The target is a DUF177 domain-containing protein from an Acholeplasmataceae bacterium, possibly a single domain of it: MKWSLQQLHKHNGKPFSFSGTFNFEKEIENISDILGISEVEVEGIGRNVFEDDFKFDLHIRATLTLEDARTLEPVLYPLDLEVSEVFSTNPDNADAYFVEKNTIDLRPLVWECILLEKPMRIVKEEVTDN

The starting design is a 68-residue minibinder: SQDEVLAEILEDPEIKELWDQLEELLPPENLNKVKEEAVSAYEGPGGSEHIAYQFLRKKLKRVKKALQ

Predicted structure:
């Protein structure tokens, strides 16, 4: 799921659909509380919204195996996400992903969505005995 | 190096403000996991400083909102 801006502009402003899968098994090796990840299924629609700005609406499905912070036991955590993001050639647009080398690649966006959705257990305030 | 990239991102005024606020409110374990995730966003295939910046900005806002 990777396009040049030239490829994207060939749709002449009309929405286009796509689907595919990602494997993030290597990426989880560096995330201490993720014990496993299924193949990540992605379905989406892209469209040109303004000049060289492209909006992507994604449906992301996967299952994480997480380590419970208290019990250390494996927990299955299903993900079913609907995400909308914009890619822009304007580097000053903080709300959009920047288009490098006239190319949009959804792989890093999908990985970020998974990391953002991963629950964070807010640990109780420290109880320290002297 | 990844340590230099994260240090640069954390110097961004918006990121620094969020980080400093959360550092006062949370045990360090929470922000250490956020750093781990940001490094993964930077190092992964297709990753970049921009990707790590976007992740940190969004993640820190979510964590702050969860405390409200």
């Amino acid at each position: 799921m990777k396009w040049s801006l030239q490829q994207l502009h060939k749709h002449n402003g009309k929405p286009f659909s796509f689907s595919g899968t990602f494997n993030f098994e290597k990426e989880i090796e560096n995330i201490s509380d993720i014990l496993g990840i299924s193949e990540v299924e992605v379905e989406g629609i892209g469209r040109n919204v303004f000049e060289d700005d492209f909006k992507f609406d994604l449906h992301i499905r996967a299952t994480l195996t997480l380590e419970d912070a208290r019990t250390l036991e494996p927990v299955l955590y299903p993900l079913d996400l609907e995400v909308s993001e914009v890619f822009s050639t304007n580097p000053d647009n903080a709300d959009a992903y920047f288009v490098e080398k006239n190319t949009i690649d959804l792989r890093p966006l999908v990985w970020e969505c998974i990391l953002l959705e991963k629950p964070m257990r807010i640990v109780k305030e420290e109880v320290t005995d002297n | 190096s990844q340590d230099e990239v994260l240090a640069e991102i954390l110097e961004d005024p918006e990121i620094k403000e969020l980080w400093d606020q959360l550092e006062e409110l949370l045990p360090p374990e929470n922000l250490n996991k956020v750093k781990e995730e940001a490094v993964s966003a930077y190092e992964g295939p297709g990753g970049s400083e921009h990707i790590a910046y976007q992740f940190l900005r969004k993640k820190l806002k979510r964590v702050k909102k969860a405390l409200q």

The site centers on a helical stretch of the target bearing P108, W111, E112, L115 and L116. Around it lie target residues N30 to D33, a loop carrying D95, Y97 and F98, and a strand from M120 to I122. The binder approaches mainly with its third and fourth helices. All structures and outcomes described here are computed, and none has been measured.

What does S40→Y do in the binder's third helix? Predicted affinity falls. Serine hydrogen-bonds to target W111, whereas tyrosine lies against target E27, N30 and W111 without that bond. Binder P45 also loses contact with target R107, so the ring may be crowding its surroundings.

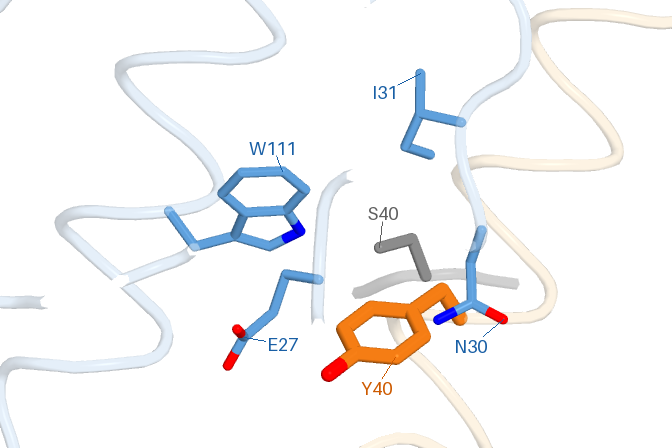
S40→Y, with the old side chain in gray, the new one in orange and target E27, N30, I31 and W111 in blue. In every panel, a dashed line is a polar contact in that particular model; the text goes by what most predictions agree on, which may be fewer bonds.

How does G46→R fare in the following loop? The modelled interaction gets weaker. Glycine grazes target D105 and P108, while arginine finds no lasting partner, and binder H50 loses its hydrogen bond to the backbone of target F98. Glycine may allow a turn that positions the fourth helix.

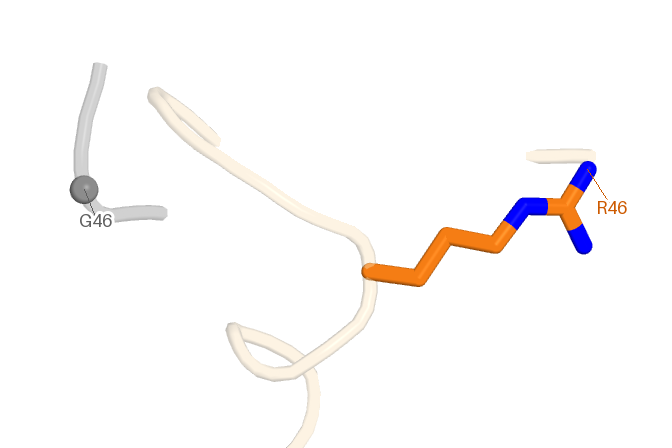
G46→R, with the old binder superimposed on the new pose and no target residue near enough to draw.

What if E37→K reverses a charge in the third helix? The substitution is predicted to be tolerated, and the starting design remains the incumbent, the best so far. A salt bridge to target K118 gives way to one with target D33, while contact with target L115 persists. Either charge apparently finds a partner here.

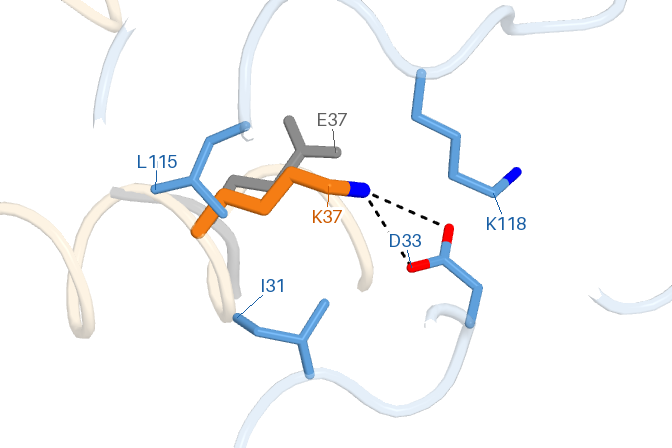
E37→K with target I31, D33, L115 and K118.

And E36→T, one position earlier? This is predicted to be damaging. Glutamate rests along target N30, I31 and S32, hydrogen-bonding to both the backbone and side chain of S32. Threonine only brushes target N30 and is probably too short to reach those partners.

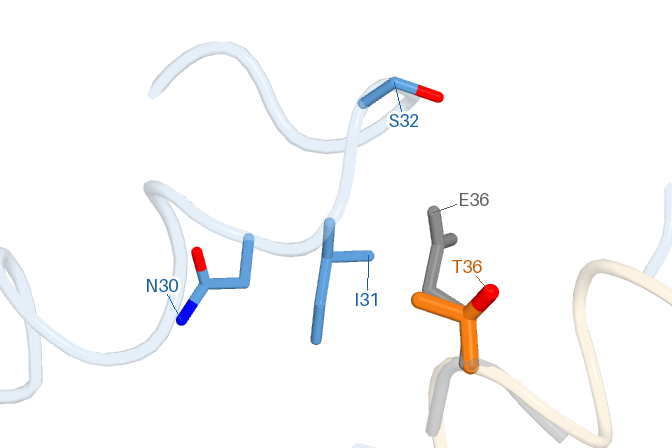
E36→T with target N30, I31 and S32.

Does V63→I matter in the fourth helix? Predicted affinity hardly moves, and the mutant is not kept. Both side chains merely skim target M120, so the extra carbon adds no appreciable packing.

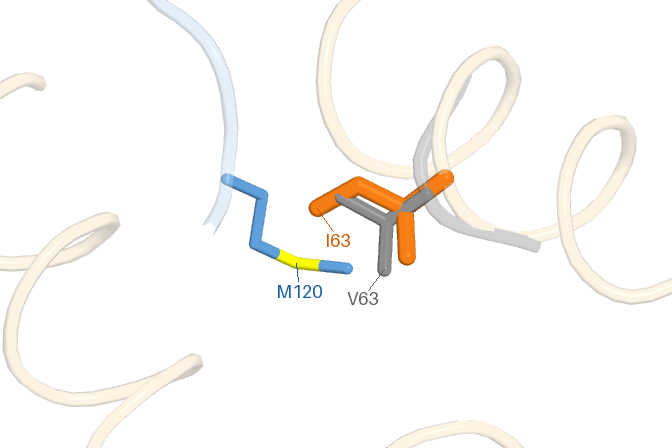
V63→I beside target M120.

What follows from H50→N, early in the same helix? Predicted affinity rises, and this mutant becomes the incumbent. Asparagine keeps histidine's contact with target F98 and the hydrogen bond to its backbone, but no longer leans on target Y97. A smaller polar group may make that bond more comfortably, though the contacts alone do not explain the gain.

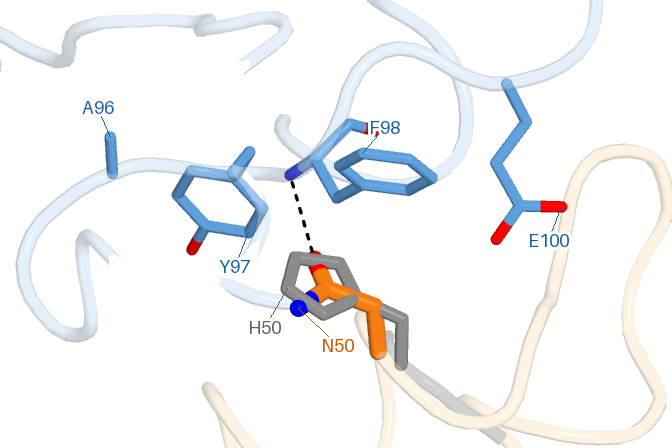
H50→N with target A96, Y97, F98 and E100.

With N50 in place, how does the third helix take E36→W? The modelled interaction weakens. Despite its size, tryptophan makes only glancing contact with target N30 and I31, and the hydrogen bonds to target S32 vanish. As both threonine and tryptophan lose them, this position seems to need glutamate's combination of reach and polarity.

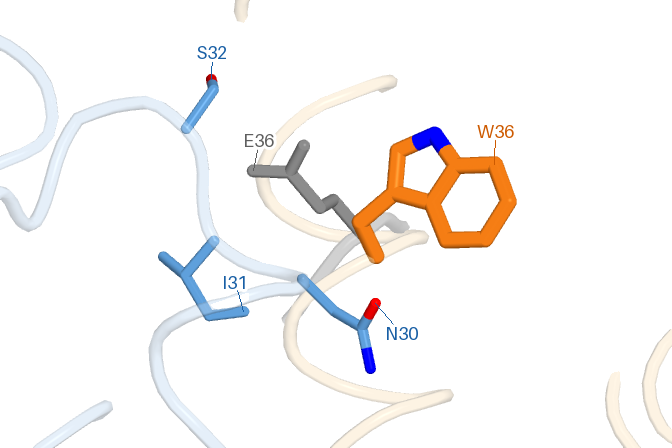
E36→W with target N30, I31 and S32.

What comes of E49→R in the fourth helix? The reversal is predicted to be tolerated, leaving the incumbent in place. Neither side chain engages the target steadily, which probably explains the indifference to charge.

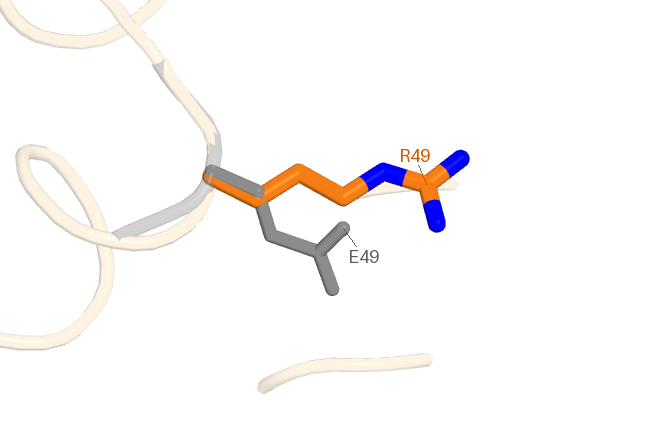
E49→R, with no target residue close enough to show.

Further along that helix, what does R57→P bring? Predicted affinity falls sharply. Arginine's salt bridge to target D95 disappears, and proline offers no steady contact in return. Proline also lacks the backbone NH that a helix uses for hydrogen bonding. A resulting distortion could explain why distant binder N30 lets go of target M120 and R121.

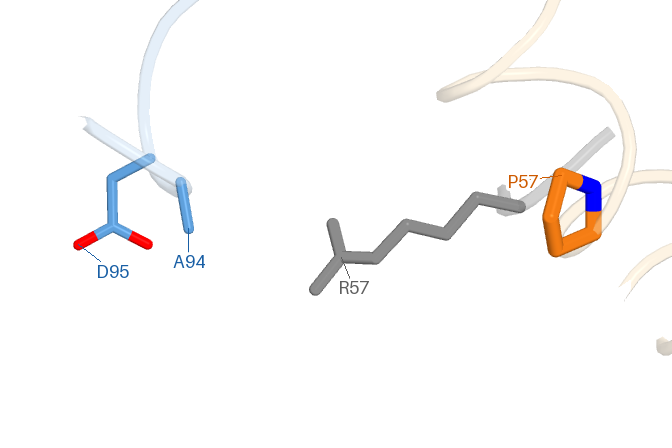
R57→P with target A94 and D95.

How about A41→I in the third helix? The modelled interaction gets stronger, and I41 joins N50 in the incumbent. Alanine scarcely reaches target W111, whereas isoleucine nestles against target W111, E112 and L115. Covering this largely nonpolar patch apparently outweighs the packing that binder E36 loses along target N30 to S32.

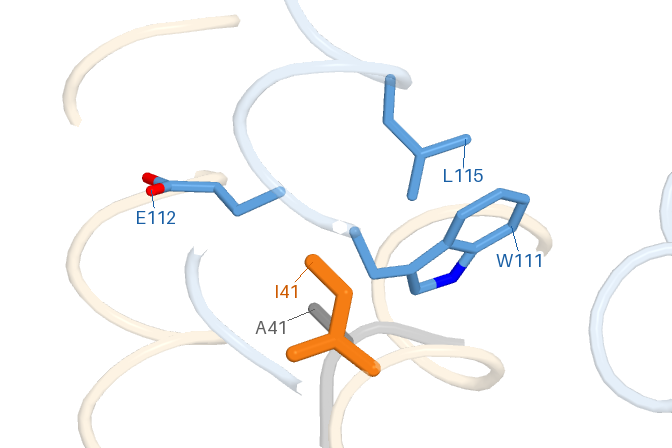
A41→I with target W111, E112 and L115.

What happens with E24→K in the binder's second helix? Predicted affinity stays about level, so the incumbent stands. As at binder position 49, neither charge has a regular partner on the target.

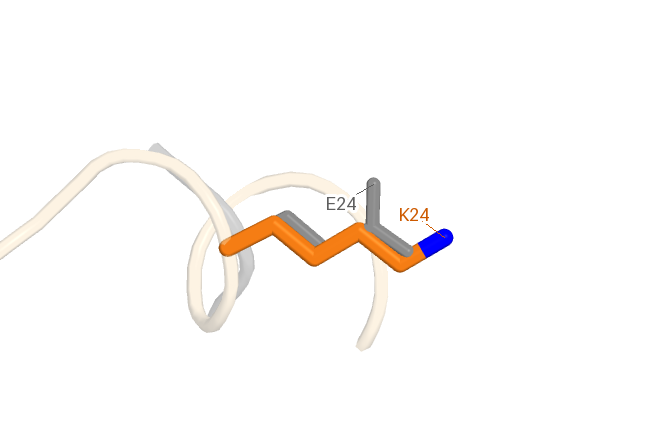
E24→K, with no target residue within drawing distance.

What is the effect of F55→I, midway along the fourth helix? It is predicted to be severely damaging. Phenylalanine spans target E112, L115 and L116, and its backbone hydrogen-bonds to E112. Isoleucine retains only the L116 contact, and the binder shifts its pose. Hydrophobicity alone seems insufficient where a broad ring seats one helix against another.

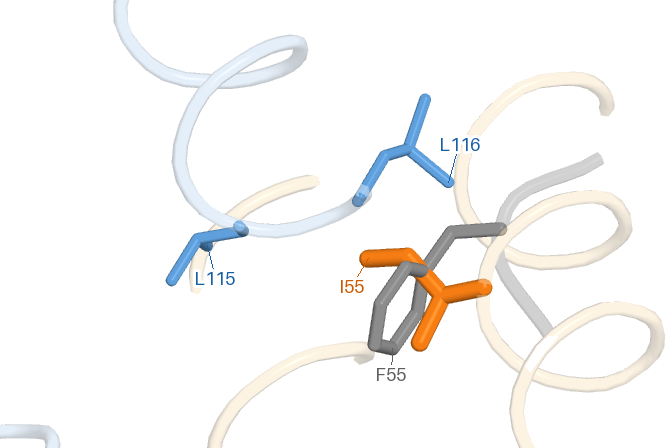
F55→I with target L115 and L116, the old binder overlaid on the new pose.

Where does G44→V lead, in the loop after the third helix? The substitution is predicted to be advantageous and is carried forward with I41 and N50. Glycine only grazes target E27, but valine fits against target F24, E27, P108 and W111, plausibly extending the nonpolar cover that I41 provides. Elsewhere, binder L26 gains contact with target I122, and binder K33 pairs with target D33.

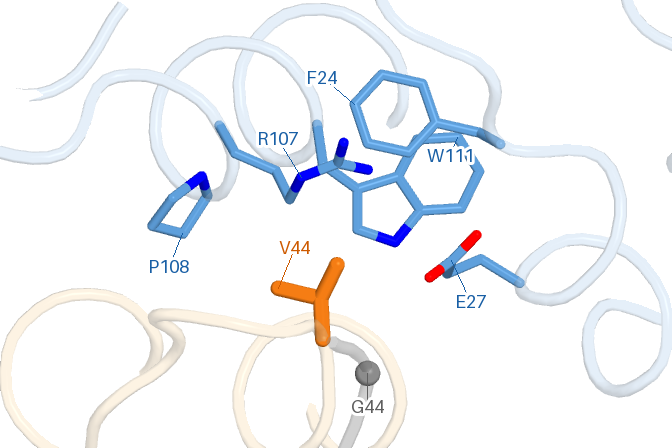
G44→V with target F24, E27, R107, P108 and W111.

How does the fourth helix respond to K58→G? The modelled interaction is about as strong as before, and the incumbent keeps its lysine. That lysine forms salt bridges with target E85 and E112, hydrogen-bonds to target Y97 and rests on target L116, while glycine only brushes L116. The contacts do not readily explain so small an effect, although binder R57 gains a hydrogen bond to the backbone of target A94.

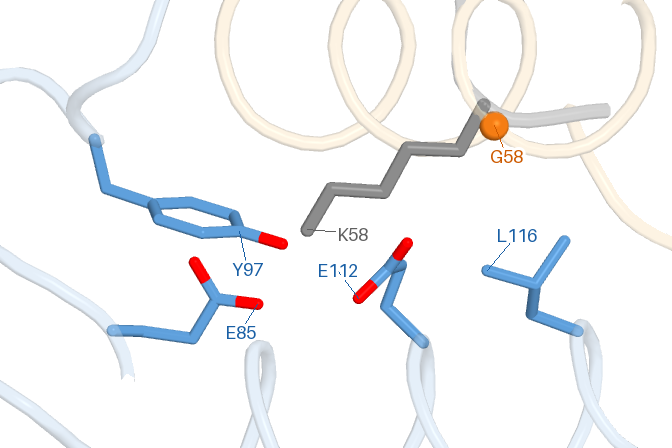
K58→G with target E85, Y97, E112 and L116.

What about L26→F, in the loop before the third helix? Predicted affinity falls steeply. Both residues lie against target I122, so the local contacts leave the size of the loss unexplained. Binder Q2 loses its hydrogen bond to target N30 and binder E36 leaves target I31, which might mean that the larger ring disturbs the binder's own packing.

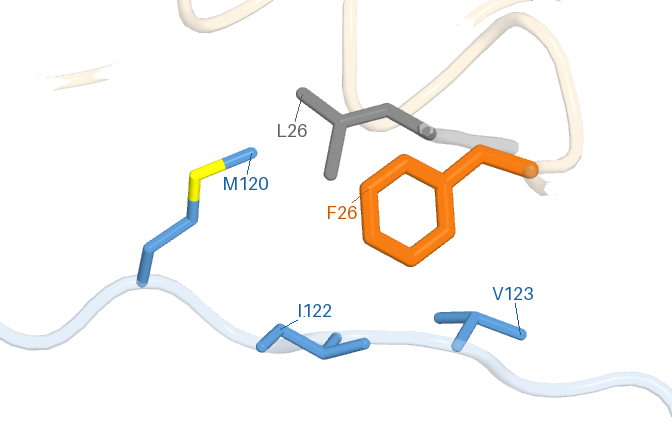
L26→F with target M120, I122 and V123.

What does I51→R change in the fourth helix? The modelled interaction gets weaker. Isoleucine sits among target Y97, P108 and E112. Arginine adds a hydrogen bond to Y97 and a salt bridge with E112 but gives up P108, suggesting that the polar bonds do not repay the lost nonpolar fit.

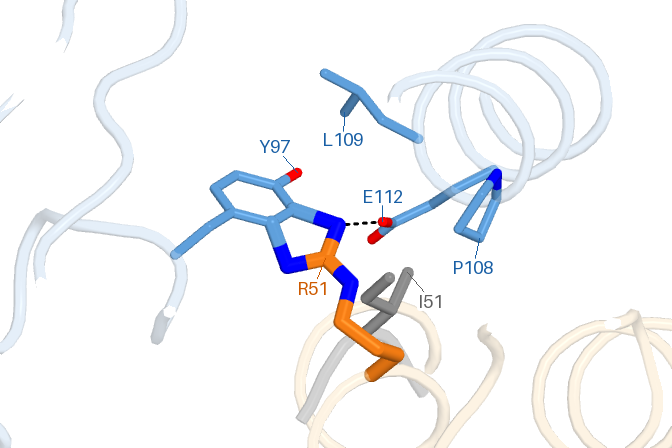
I51→R with target Y97, P108, L109 and E112.

Back in the third helix, how does I41→M compare? It is predicted to be damaging. In the incumbent, isoleucine contacts target E112 and L115, and methionine reaches target P108 and W111 as well. However, binder L26 parts from target I122, and binder K33 loses its salt bridge with target D33. Since isoleucine outperforms both alanine and methionine, the position may suit compact, branched bulk.

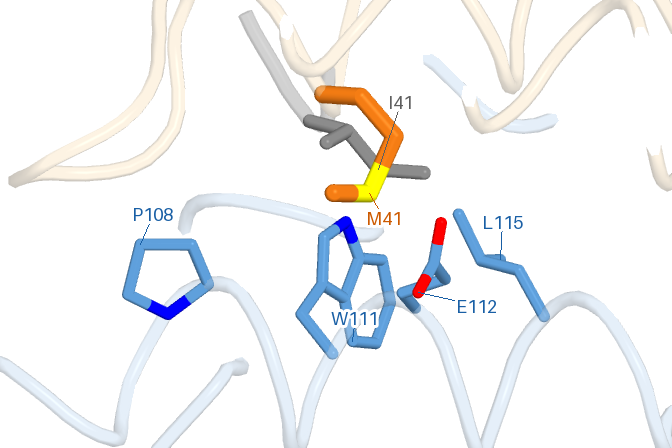
I41→M with target P108, W111, E112 and L115.

The best design overall carries A41→I, G44→V and H50→N. Its predicted affinity is far above that of the start, and its interface is modelled with confidence.

Its sequence is: SQDEVLAEILEDPEIKELWDQLEELLPPENLNKVKEEAVSIYEVPGGSENIAYQFLRKKLKRVKKALQ

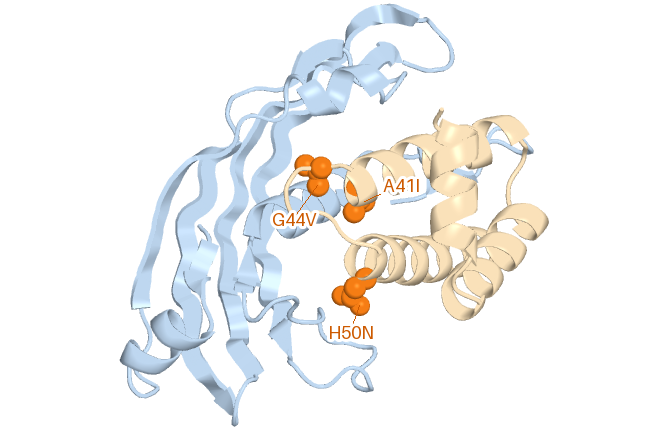
The final complex, with the target in pale blue, the binder in pale orange and the substituted side chains I41, V44 and N50 as orange spheres.

Against this target, the predictions favor well-fitted nonpolar cover over the helical stretch from P108 to L116. On the binder, that means an aromatic ring at 55, isoleucine at 41 and 51, and valine at 44. Around this core they favor specific polar partners: binder E36 for target S32, a small S40 for target W111, N50 for the backbone of target F98, and possibly R57 for target D95, although proline alone cannot separate that salt bridge from helix integrity.

The predictions argue against proline within the fourth helix, large rings at binder positions 26, 36 and 40, a shortened side chain at 36, methionine at 41, isoleucine at 55, and arginine at 46 or 51. They allow either charge at binder positions 24, 37 and 49, and even the loss of the well-connected K58 side chain, so how a residue fits appears to matter more than how much it touches.